# Side-chain swaps in a nanobody against an Amycolatopsis chagasin domain

Target sequence: MRVITLEADGAAADVAPGERLELRLPENAGTGYQWVLDGPEPPLRVVEETLHPVADRAGGTGEHRFVLHADAPGETTLVARHARPWAPESELRRFRLTVRVR

Starting nanobody sequence: AVQLQASGGGFVQPGGSLRLSCAASGFTLSNYLLGWFRQAPGKEREFVSAINWNIGTTYYADSVKGRFTISRDNSKNTVYLQMNSLRAEDTATYYCAAINLRRTSSSEPYEYWGQGTQVTVSS

Backbone model:
Amino acid sequence: MRVITLEADGAAADVAPGERLELRLPENAGTGYQWVLDGPEPPLRVVEETLHPVADRAGGTGEHRFVLHADAPGETTLVARHARPWAPESELRRFRLTVRVR
Amino acid sequence: AVQLQASGGGFVQPGGSLRLSCAASGFTLSNYLLGWFRQAPGKEREFVSAINWNIGTTYYADSVKGRFTISRDNSKNTVYLQMNSLRAEDTATYYCAAINLRRTSSSEPYEYWGQGTQVTVSS
């Protein structure tokens, strides 16, 4: 499994068919903002979505995780938006990753 | 066809309670945010509460925290809003909405809105 974080924003990743990606995005609890993942389009699909609360004592950030499965060869762009889902204009941040399945 | 049917509105005295229901039909709720919005005459529609159907995370506007509780019944494709300690300022038309959290070119429209149900809090 390939772990992807915000540092990969605007980059590309190469994976094999049948491989999984885990997108880990920081998310503060209780703000109403959450990471919303557009799509994804084939050949990717979301197989798991979890919200991991803050685990440390330093007042750290929770984490929204998406596990994606690469079903077949192809290419698509993952887009995630840090926003209130009911208010798209509220977007604070966007994440983009080009995924090449080959 | 996709439908959201809101019900449970009515007249209630200040301090009273009401429970709203929103039943969804014609689609699967996976990957949707189900929520309640309200609009009083002369005001903009405002967010009240929502639940992420997949992961169960709930959200509340500050003005309703501690008084309103959102919940779901997966077997009935239904979202509930329990409204306690009602005030005159809670008077509004309440709308249920389903907001797609996995937007693709093939998943339009991204939002479905139900007909409103009236809540009136008055002596």
């Amino acid at each position: 499994m390939r772990v992807i974080t915000l540092e990969a924003d605007g980059a590309a990743a190469d994976v094999a068919p049948g491989e999984r990606l885990e997108l880990r995005l920081p998310e503060n609890a209780g703000t109403g903002y959450q990471w919303v993942l557009d799509g994804p389009e084939p050949p990717l699909r979301v197989v798991e979505e979890t919200l991991h609360p803050v685990a440390d004592r330093a007042g750290g950030t929770g984490e929204h995780r998406f596990v994606l499965h690469a079903d077949a060869p192809g290419e698509t762009t993952l887009v995630a938006r840090h926003a209130r889902p009911w208010a798209p204009e509220s977007e604070l941040r966007r994440f983009r990753l080009t995924v090449r399945v080959r | 066809a996709v439908q959201l049917q809101a019900s449970g509105g009515g007249f209630v005295q200040p301090g009273g309670s009401l429970r709203l229901s929103c039943a969804a039909s014609g689609f699967t709720l996976s990957n949707y945010l189900l929520g309640w919005f309200r609009q009083a005459p002369g005001k903009e529609r405002e967010f009240v509460s929502a639940i992420n159907w997949n992961i169960g995370t709930t959200y509340y506007a500050d003005s309703v925290k501690g008084r309103f509780t959102i919940s779901r019944d997966n077997s009935k494709n239904t979202v509930y809003l329990q409204m306690n300690s009602l005030r005159a300022e809670d008077t509004a038309t309440y709308y249920c909405a389903a907001i797609n959290l996995r937007r693709t070119s093939s998943s339009e429209p991204y939002e479905y809105w139900g007909q409103g149900t009236q809540v009136t809090v008055s002596s």

The target was a proteinase inhibitor I42 chagasin domain-containing protein from Amycolatopsis, possibly a single domain of it. Its binding site combined strands, carrying Gln34, Val36, Leu37, Val46, Glu49 and Leu51, with loops that included Gly39 to Glu41 and the pair Pro85 and Trp86. The binder, a 123-residue nanobody (VHH), met this surface with its three complementarity-determining loops (CDRs) and part of its framework. Residues are numbered sequentially along each chain, without an antibody numbering scheme.

All structures and binding effects here, however plausible, were computed rather than measured. Each candidate was made from, and compared with, the best design so far, called the baseline.

## Ile55Arg

Ile55, in the binder's CDR2, lay against target Glu49 and was swapped for arginine. The candidate's affinity was estimated to be far lower than the baseline's. It could not be placed reliably on the target, so no contacts explained the loss. A nearby glutamate was evidently no guarantee that a positive charge would help, and Ile55 stayed.

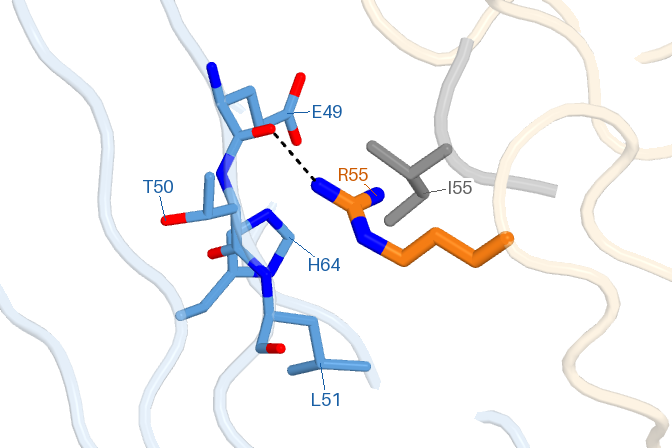
Ile55Arg beside target Glu49, Thr50, Leu51 and His64, with the old side chain gray, the new one orange and target residues blue. In every panel, a dashed line is a polar contact in that particular model; a bond that most other predictions lack is treated as absent in the text.

## Ile99Phe

In CDR3, Ile99 rested on target Pro85 and Trp86. Swapping it for phenylalanine made for a better predicted binder, which became the baseline. Phe99 kept the same partners, so the gain probably came from a better fit: an aromatic ring offers a broad, flat face to the rings of proline and tryptophan.

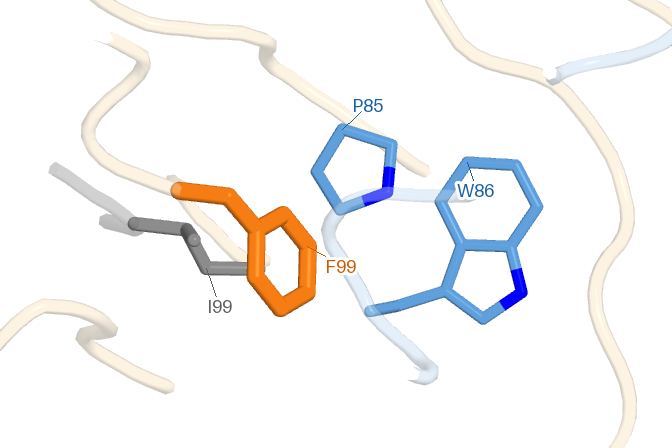
Ile99Phe with target Pro85 and Trp86.

## Leu33Gln

Binder Leu33, in CDR1, also touched target Pro85 and Trp86. With glutamine in its place, predicted affinity decreased. Gln33 formed a hydrogen bond to target Gln34 but gave up the packing, and binder Arg103 lost a hydrogen bond to the backbone of target Pro85. The new polar bond apparently did not repay the lost nonpolar contact, so leucine was retained.

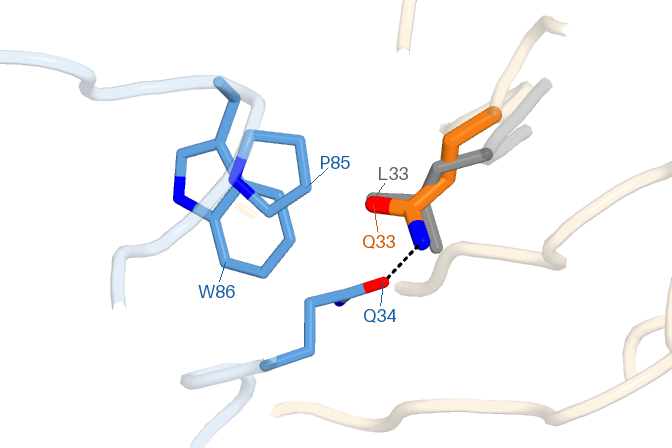
Leu33Gln with target Gln34, Pro85 and Trp86.

## Asn100Leu

Asn100, in CDR3, only grazed target Val36 before it was changed to leucine. The computed consequence for complex formation was a gain, and the swap was carried forward.

Leu100 still made little contact with Val36, but binder Leu33 and Leu101 now both packed against target Gln34. The bond from binder Arg103 to the target's Pro85 backbone disappeared here too, suggesting that it was dispensable. Leucine may have acted indirectly, settling the loop so that other residues fitted better.

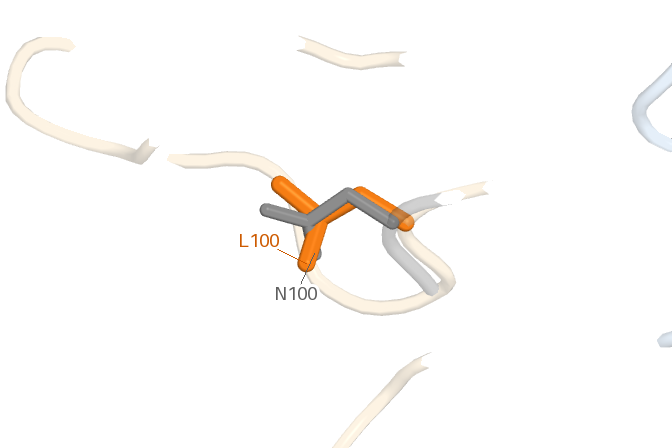
Asn100Leu, with no target residue near enough to be drawn.

## Arg102Ile

Binder Arg102 had formed a salt bridge with target Glu49 in the starting design, but in this baseline it lay against target Leu37 and Val46. With isoleucine there, the complex was predicted to be tighter, and this candidate became the baseline. Ile102 packed against Val46. A compact hydrocarbon probably suited this nonpolar patch better than a long, flexible side chain whose charge prefers water.

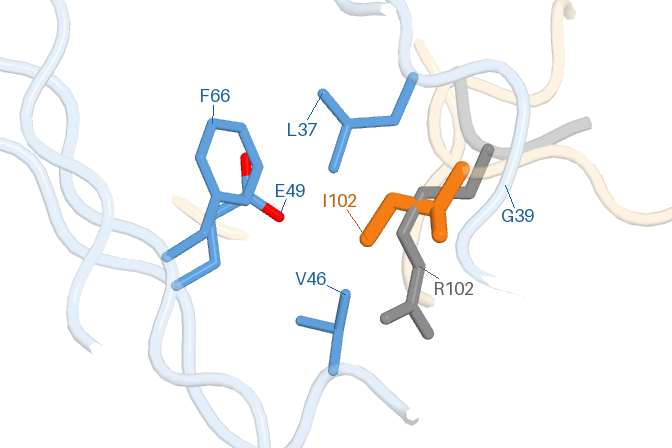
Arg102Ile with target Leu37, Gly39, Val46, Glu49 and Phe66.

## Thr104Ala

Thr104, further along CDR3, brushed target Pro40 and Glu41. As far as predicted binding went, trimming it to alanine was neutral. Ala104 lightly touched target Gly39 and Pro40, while binder Ser105 lost its hydrogen bonds to Glu41. Neither the threonine side chain nor those bonds seemed to contribute much. The baseline was unchanged.

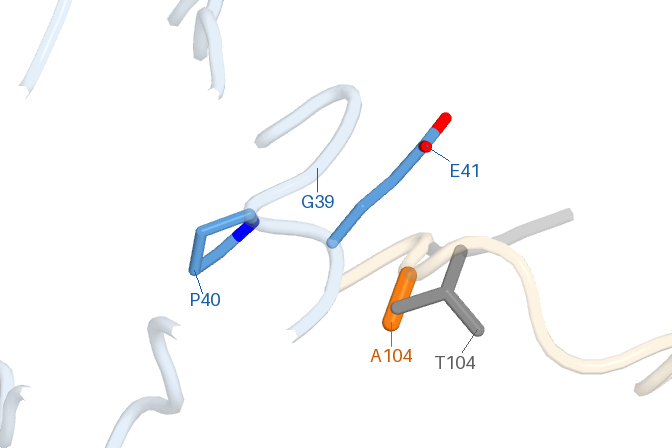
Thr104Ala with target Gly39, Pro40 and Glu41.

## Ile102Leu

Binder Ile102, resting on target Val46, was exchanged for its isomer leucine. Affinity was estimated to be lower than the baseline's, so isoleucine stayed. Leu102 reached target Leu37 as well as Val46, and the contacts alone therefore did not explain the loss. Shape may have mattered: isoleucine branches at the beta carbon, next to the backbone, which restricts the local conformation and places its bulk differently.

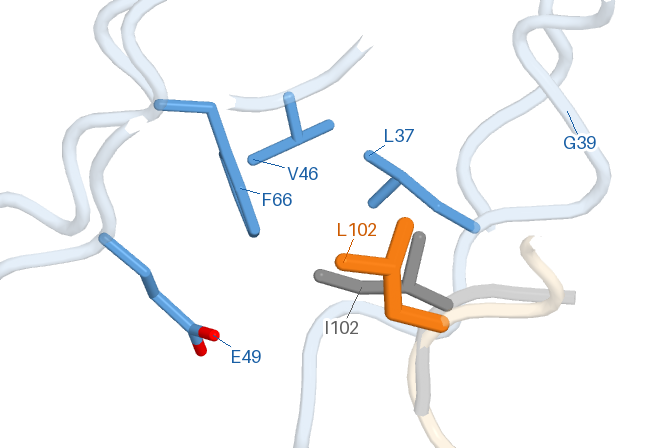
Ile102Leu with target Leu37, Gly39, Val46, Glu49 and Phe66.

## Ser105Thr

Ser105, in CDR3, made backbone and side-chain hydrogen bonds to target Glu41. Threonine made for an essentially unchanged binder in the prediction and was not adopted. Thr105 preserved the bonds, and both it and binder Thr104 gained packing against Glu41. Extra contact with this flexible, charged residue appeared to be worth little.

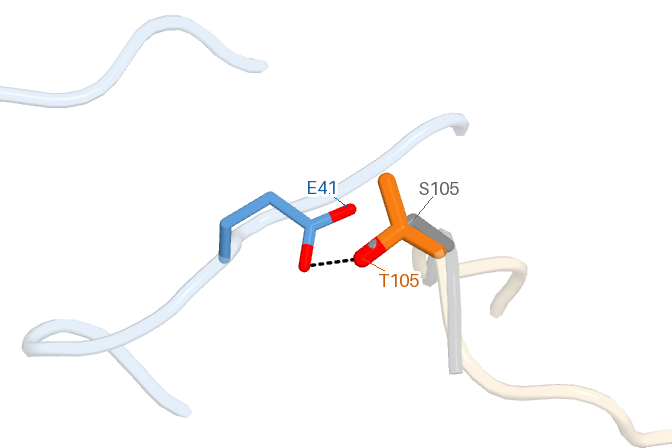
Ser105Thr with target Glu41.

## Ser105Tyr

The same binder serine, bonded to target Glu41, was swapped for the much larger tyrosine. Predicted affinity roughly matched the baseline's, and serine remained. Tyr105 kept the backbone bond, lost the side-chain bond and, along with binder Thr104, packed against Glu41. Tolerance of such different sizes suggested an open position at the rim of the interface.

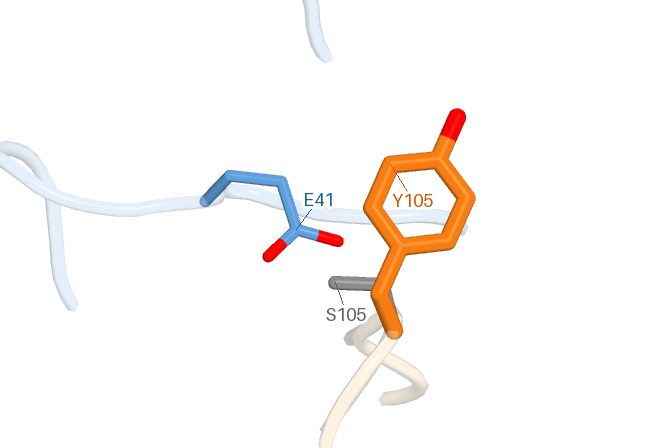
Ser105Tyr with target Glu41.

## Asn31His

Asn31, in CDR1, made only glancing contact with target Glu49. Changing it to histidine made no real difference to computed complex formation, and the swap was not kept. His31 hydrogen-bonded to Glu49, and binder Ile55 gained contact with target His64. A surface hydrogen bond replaces bonds to water, which may be why this one brought no net benefit.

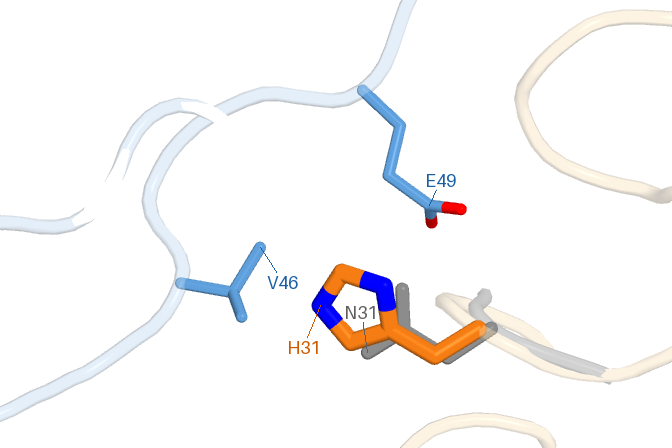
Asn31His with target Val46 and Glu49.

## Leu33Val

Binder Leu33, by now lying against target Gln34 and Pro85, was shortened to valine. The complex was expected to be about as tight as before, so Leu33 stayed. Val33 touched target Pro85 and Trp86, and binder Ala50 also met Trp86. Unlike glutamine, valine kept a nonpolar surface against this loop, which probably made it an adequate substitute.

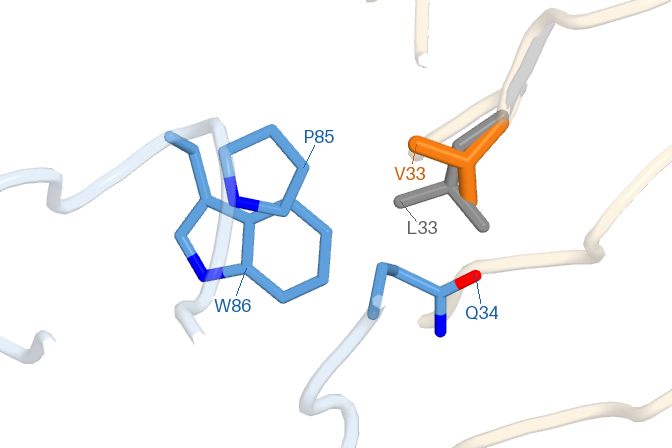
Leu33Val with target Gln34, Pro85 and Trp86.

## Thr58Ala

Thr58, in CDR2, had no consistent contact with the target. For modelled binding, its replacement by alanine was neutral. Ala58 found no steady partner either, as would be expected of a side chain outside the interface, and the baseline stood.

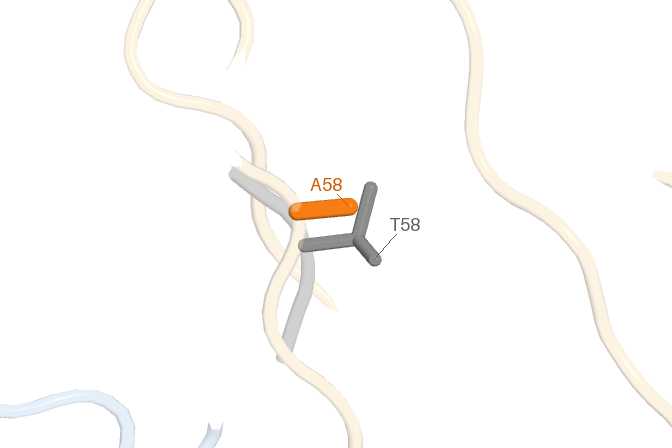
Thr58Ala, with no target residue near enough to be drawn.

## Ile102Lys

Binder Ile102, against target Val46, was swapped for lysine. This candidate's affinity was estimated to be far below the baseline's, and it was set aside.

Lys102 left Val46 to lie against target Glu49 and form a salt bridge with it. Binder Arg103 gained a salt bridge to target Glu41 and moved away from the like charge of target Arg81, but lost its packing on target Val36. Binder Ser105 also lost its backbone bond to Glu41. The charge pairings looked attractive, yet exposed salt bridges probably could not replace the nonpolar contacts that seated CDR3.

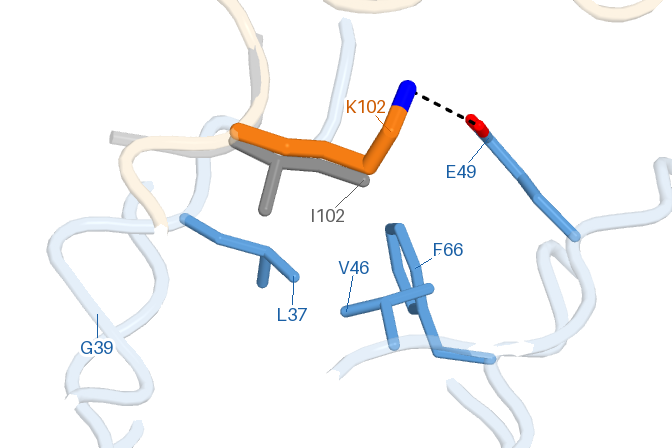
Ile102Lys with target Leu37, Gly39, Val46, Glu49 and Phe66.

## Leu33Tyr

Binder Leu33, in contact with target Gln34 and Pro85, was enlarged to tyrosine. Predicted affinity fell sharply, and leucine was kept. No trustworthy bound arrangement emerged, so the cause could not be read from contacts. Since leucine and valine were both accommodated, the tyrosine ring may have been too bulky, or its hydroxyl too polar, for the space.

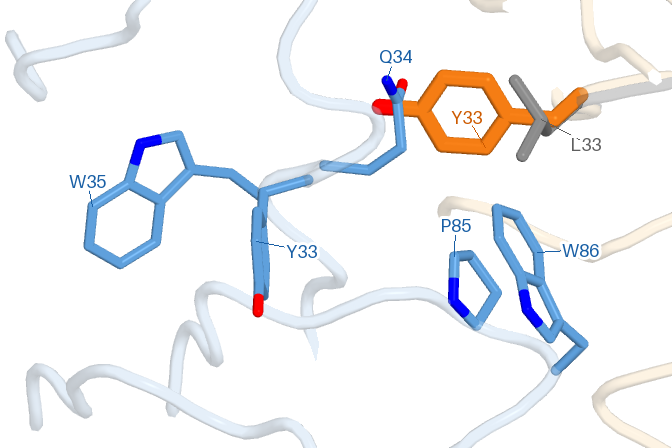
Leu33Tyr laid onto the baseline's pose, with target Tyr33, Gln34, Trp35, Pro85 and Trp86.

## Tyr59Leu

Tyr59, in CDR2, lay against target Gly32 and Gln34 and hydrogen-bonded to the latter. With leucine there, the complex was predicted to be little different, and tyrosine was retained. Leu59 lost the Gln34 interactions but touched target Gly30, Gly32 and Trp86. The new packing may have offset what was given up.

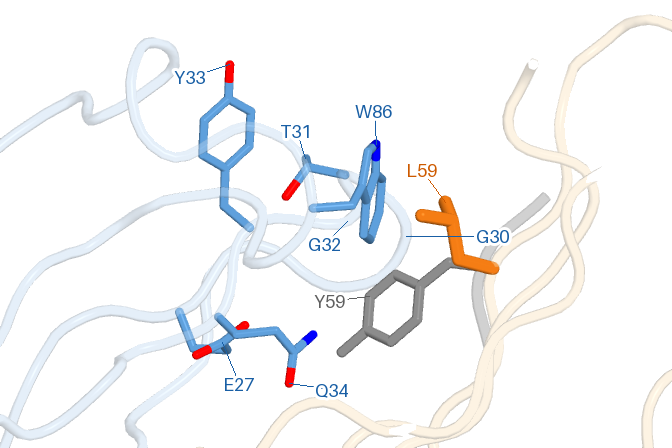
Tyr59Leu with target Glu27, Gly30 through Gln34, and Trp86.

## Arg103Pro

Arg103, in CDR3, packed against target Val36 and made backbone-to-backbone hydrogen bonds with target Leu37 and Gly39, although its charge sat near target Arg81. For predicted binding, the swap to proline was severely detrimental, and it was not carried forward.

The binder shifted on the target, Pro103 held no lasting contact, and binder Ser105 lost its bonds to target Glu41. Proline has no backbone NH to donate, and its ring constrains the chain. It probably broke the pairing between CDR3 and the target's backbone, a cost far greater than any relief from charge repulsion.

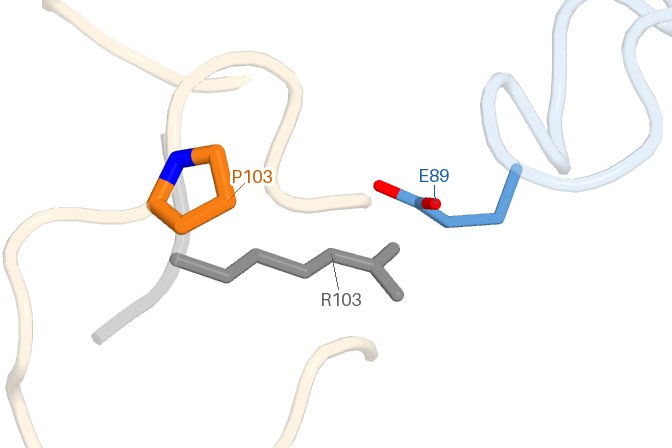
Arg103Pro with target Glu89, the baseline binder laid onto the candidate's pose.

## The resulting design

The best design overall carried Ile99Phe + Asn100Leu + Arg102Ile, all in CDR3, and was predicted to bind far better than the starting nanobody.

Final sequence: AVQLQASGGGFVQPGGSLRLSCAASGFTLSNYLLGWFRQAPGKEREFVSAINWNIGTTYYADSVKGRFTISRDNSKNTVYLQMNSLRAEDTATYYCAAFLLIRTSSSEPYEYWGQGTQVTVSS

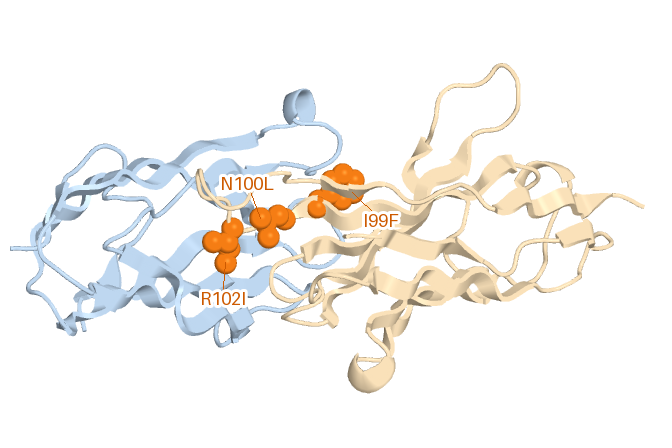
The whole final complex, with the target pale blue, the binder pale orange and the side chains of Ile99Phe + Asn100Leu + Arg102Ile as orange spheres.

## What this target wants from a binder

The predictions favored nonpolar cover for the target's Pro85 and Trp86, supplied by binder Leu33, Phe99 and the framework residues Phe37 and Phe47. Position 99 did better with an aromatic ring, while position 33 suited a modest aliphatic side chain, leucine or valine. Nearby, target Gln34 received packing from binder Leu33, Tyr59 and Leu101, and hydrogen bonds from binder Asn52 and Tyr59. Binder Asn54 bonded to target Glu49 and binder Thr57 lay on target Leu51, though neither position was varied.

Along the target's strands, the predictions favored a CDR3 whose backbone at Leu101 and Arg103 paired with target Leu37 and Gly39, with binder Ile102 on target Val46 and the Arg103 side chain on target Val36. Leucine was preferred to asparagine at binder position 100 despite little direct contact. Binder positions 31, 58, 59, 104 and 105 tolerated the swaps tried without benefiting from them.

The binder changes to avoid, on these predictions, were proline at 103, glutamine or tyrosine at 33, arginine at 55, and lysine, arginine or even leucine at 102. Well-shaped nonpolar contacts and intact backbone pairing appeared to count for more than added salt bridges or side-chain hydrogen bonds.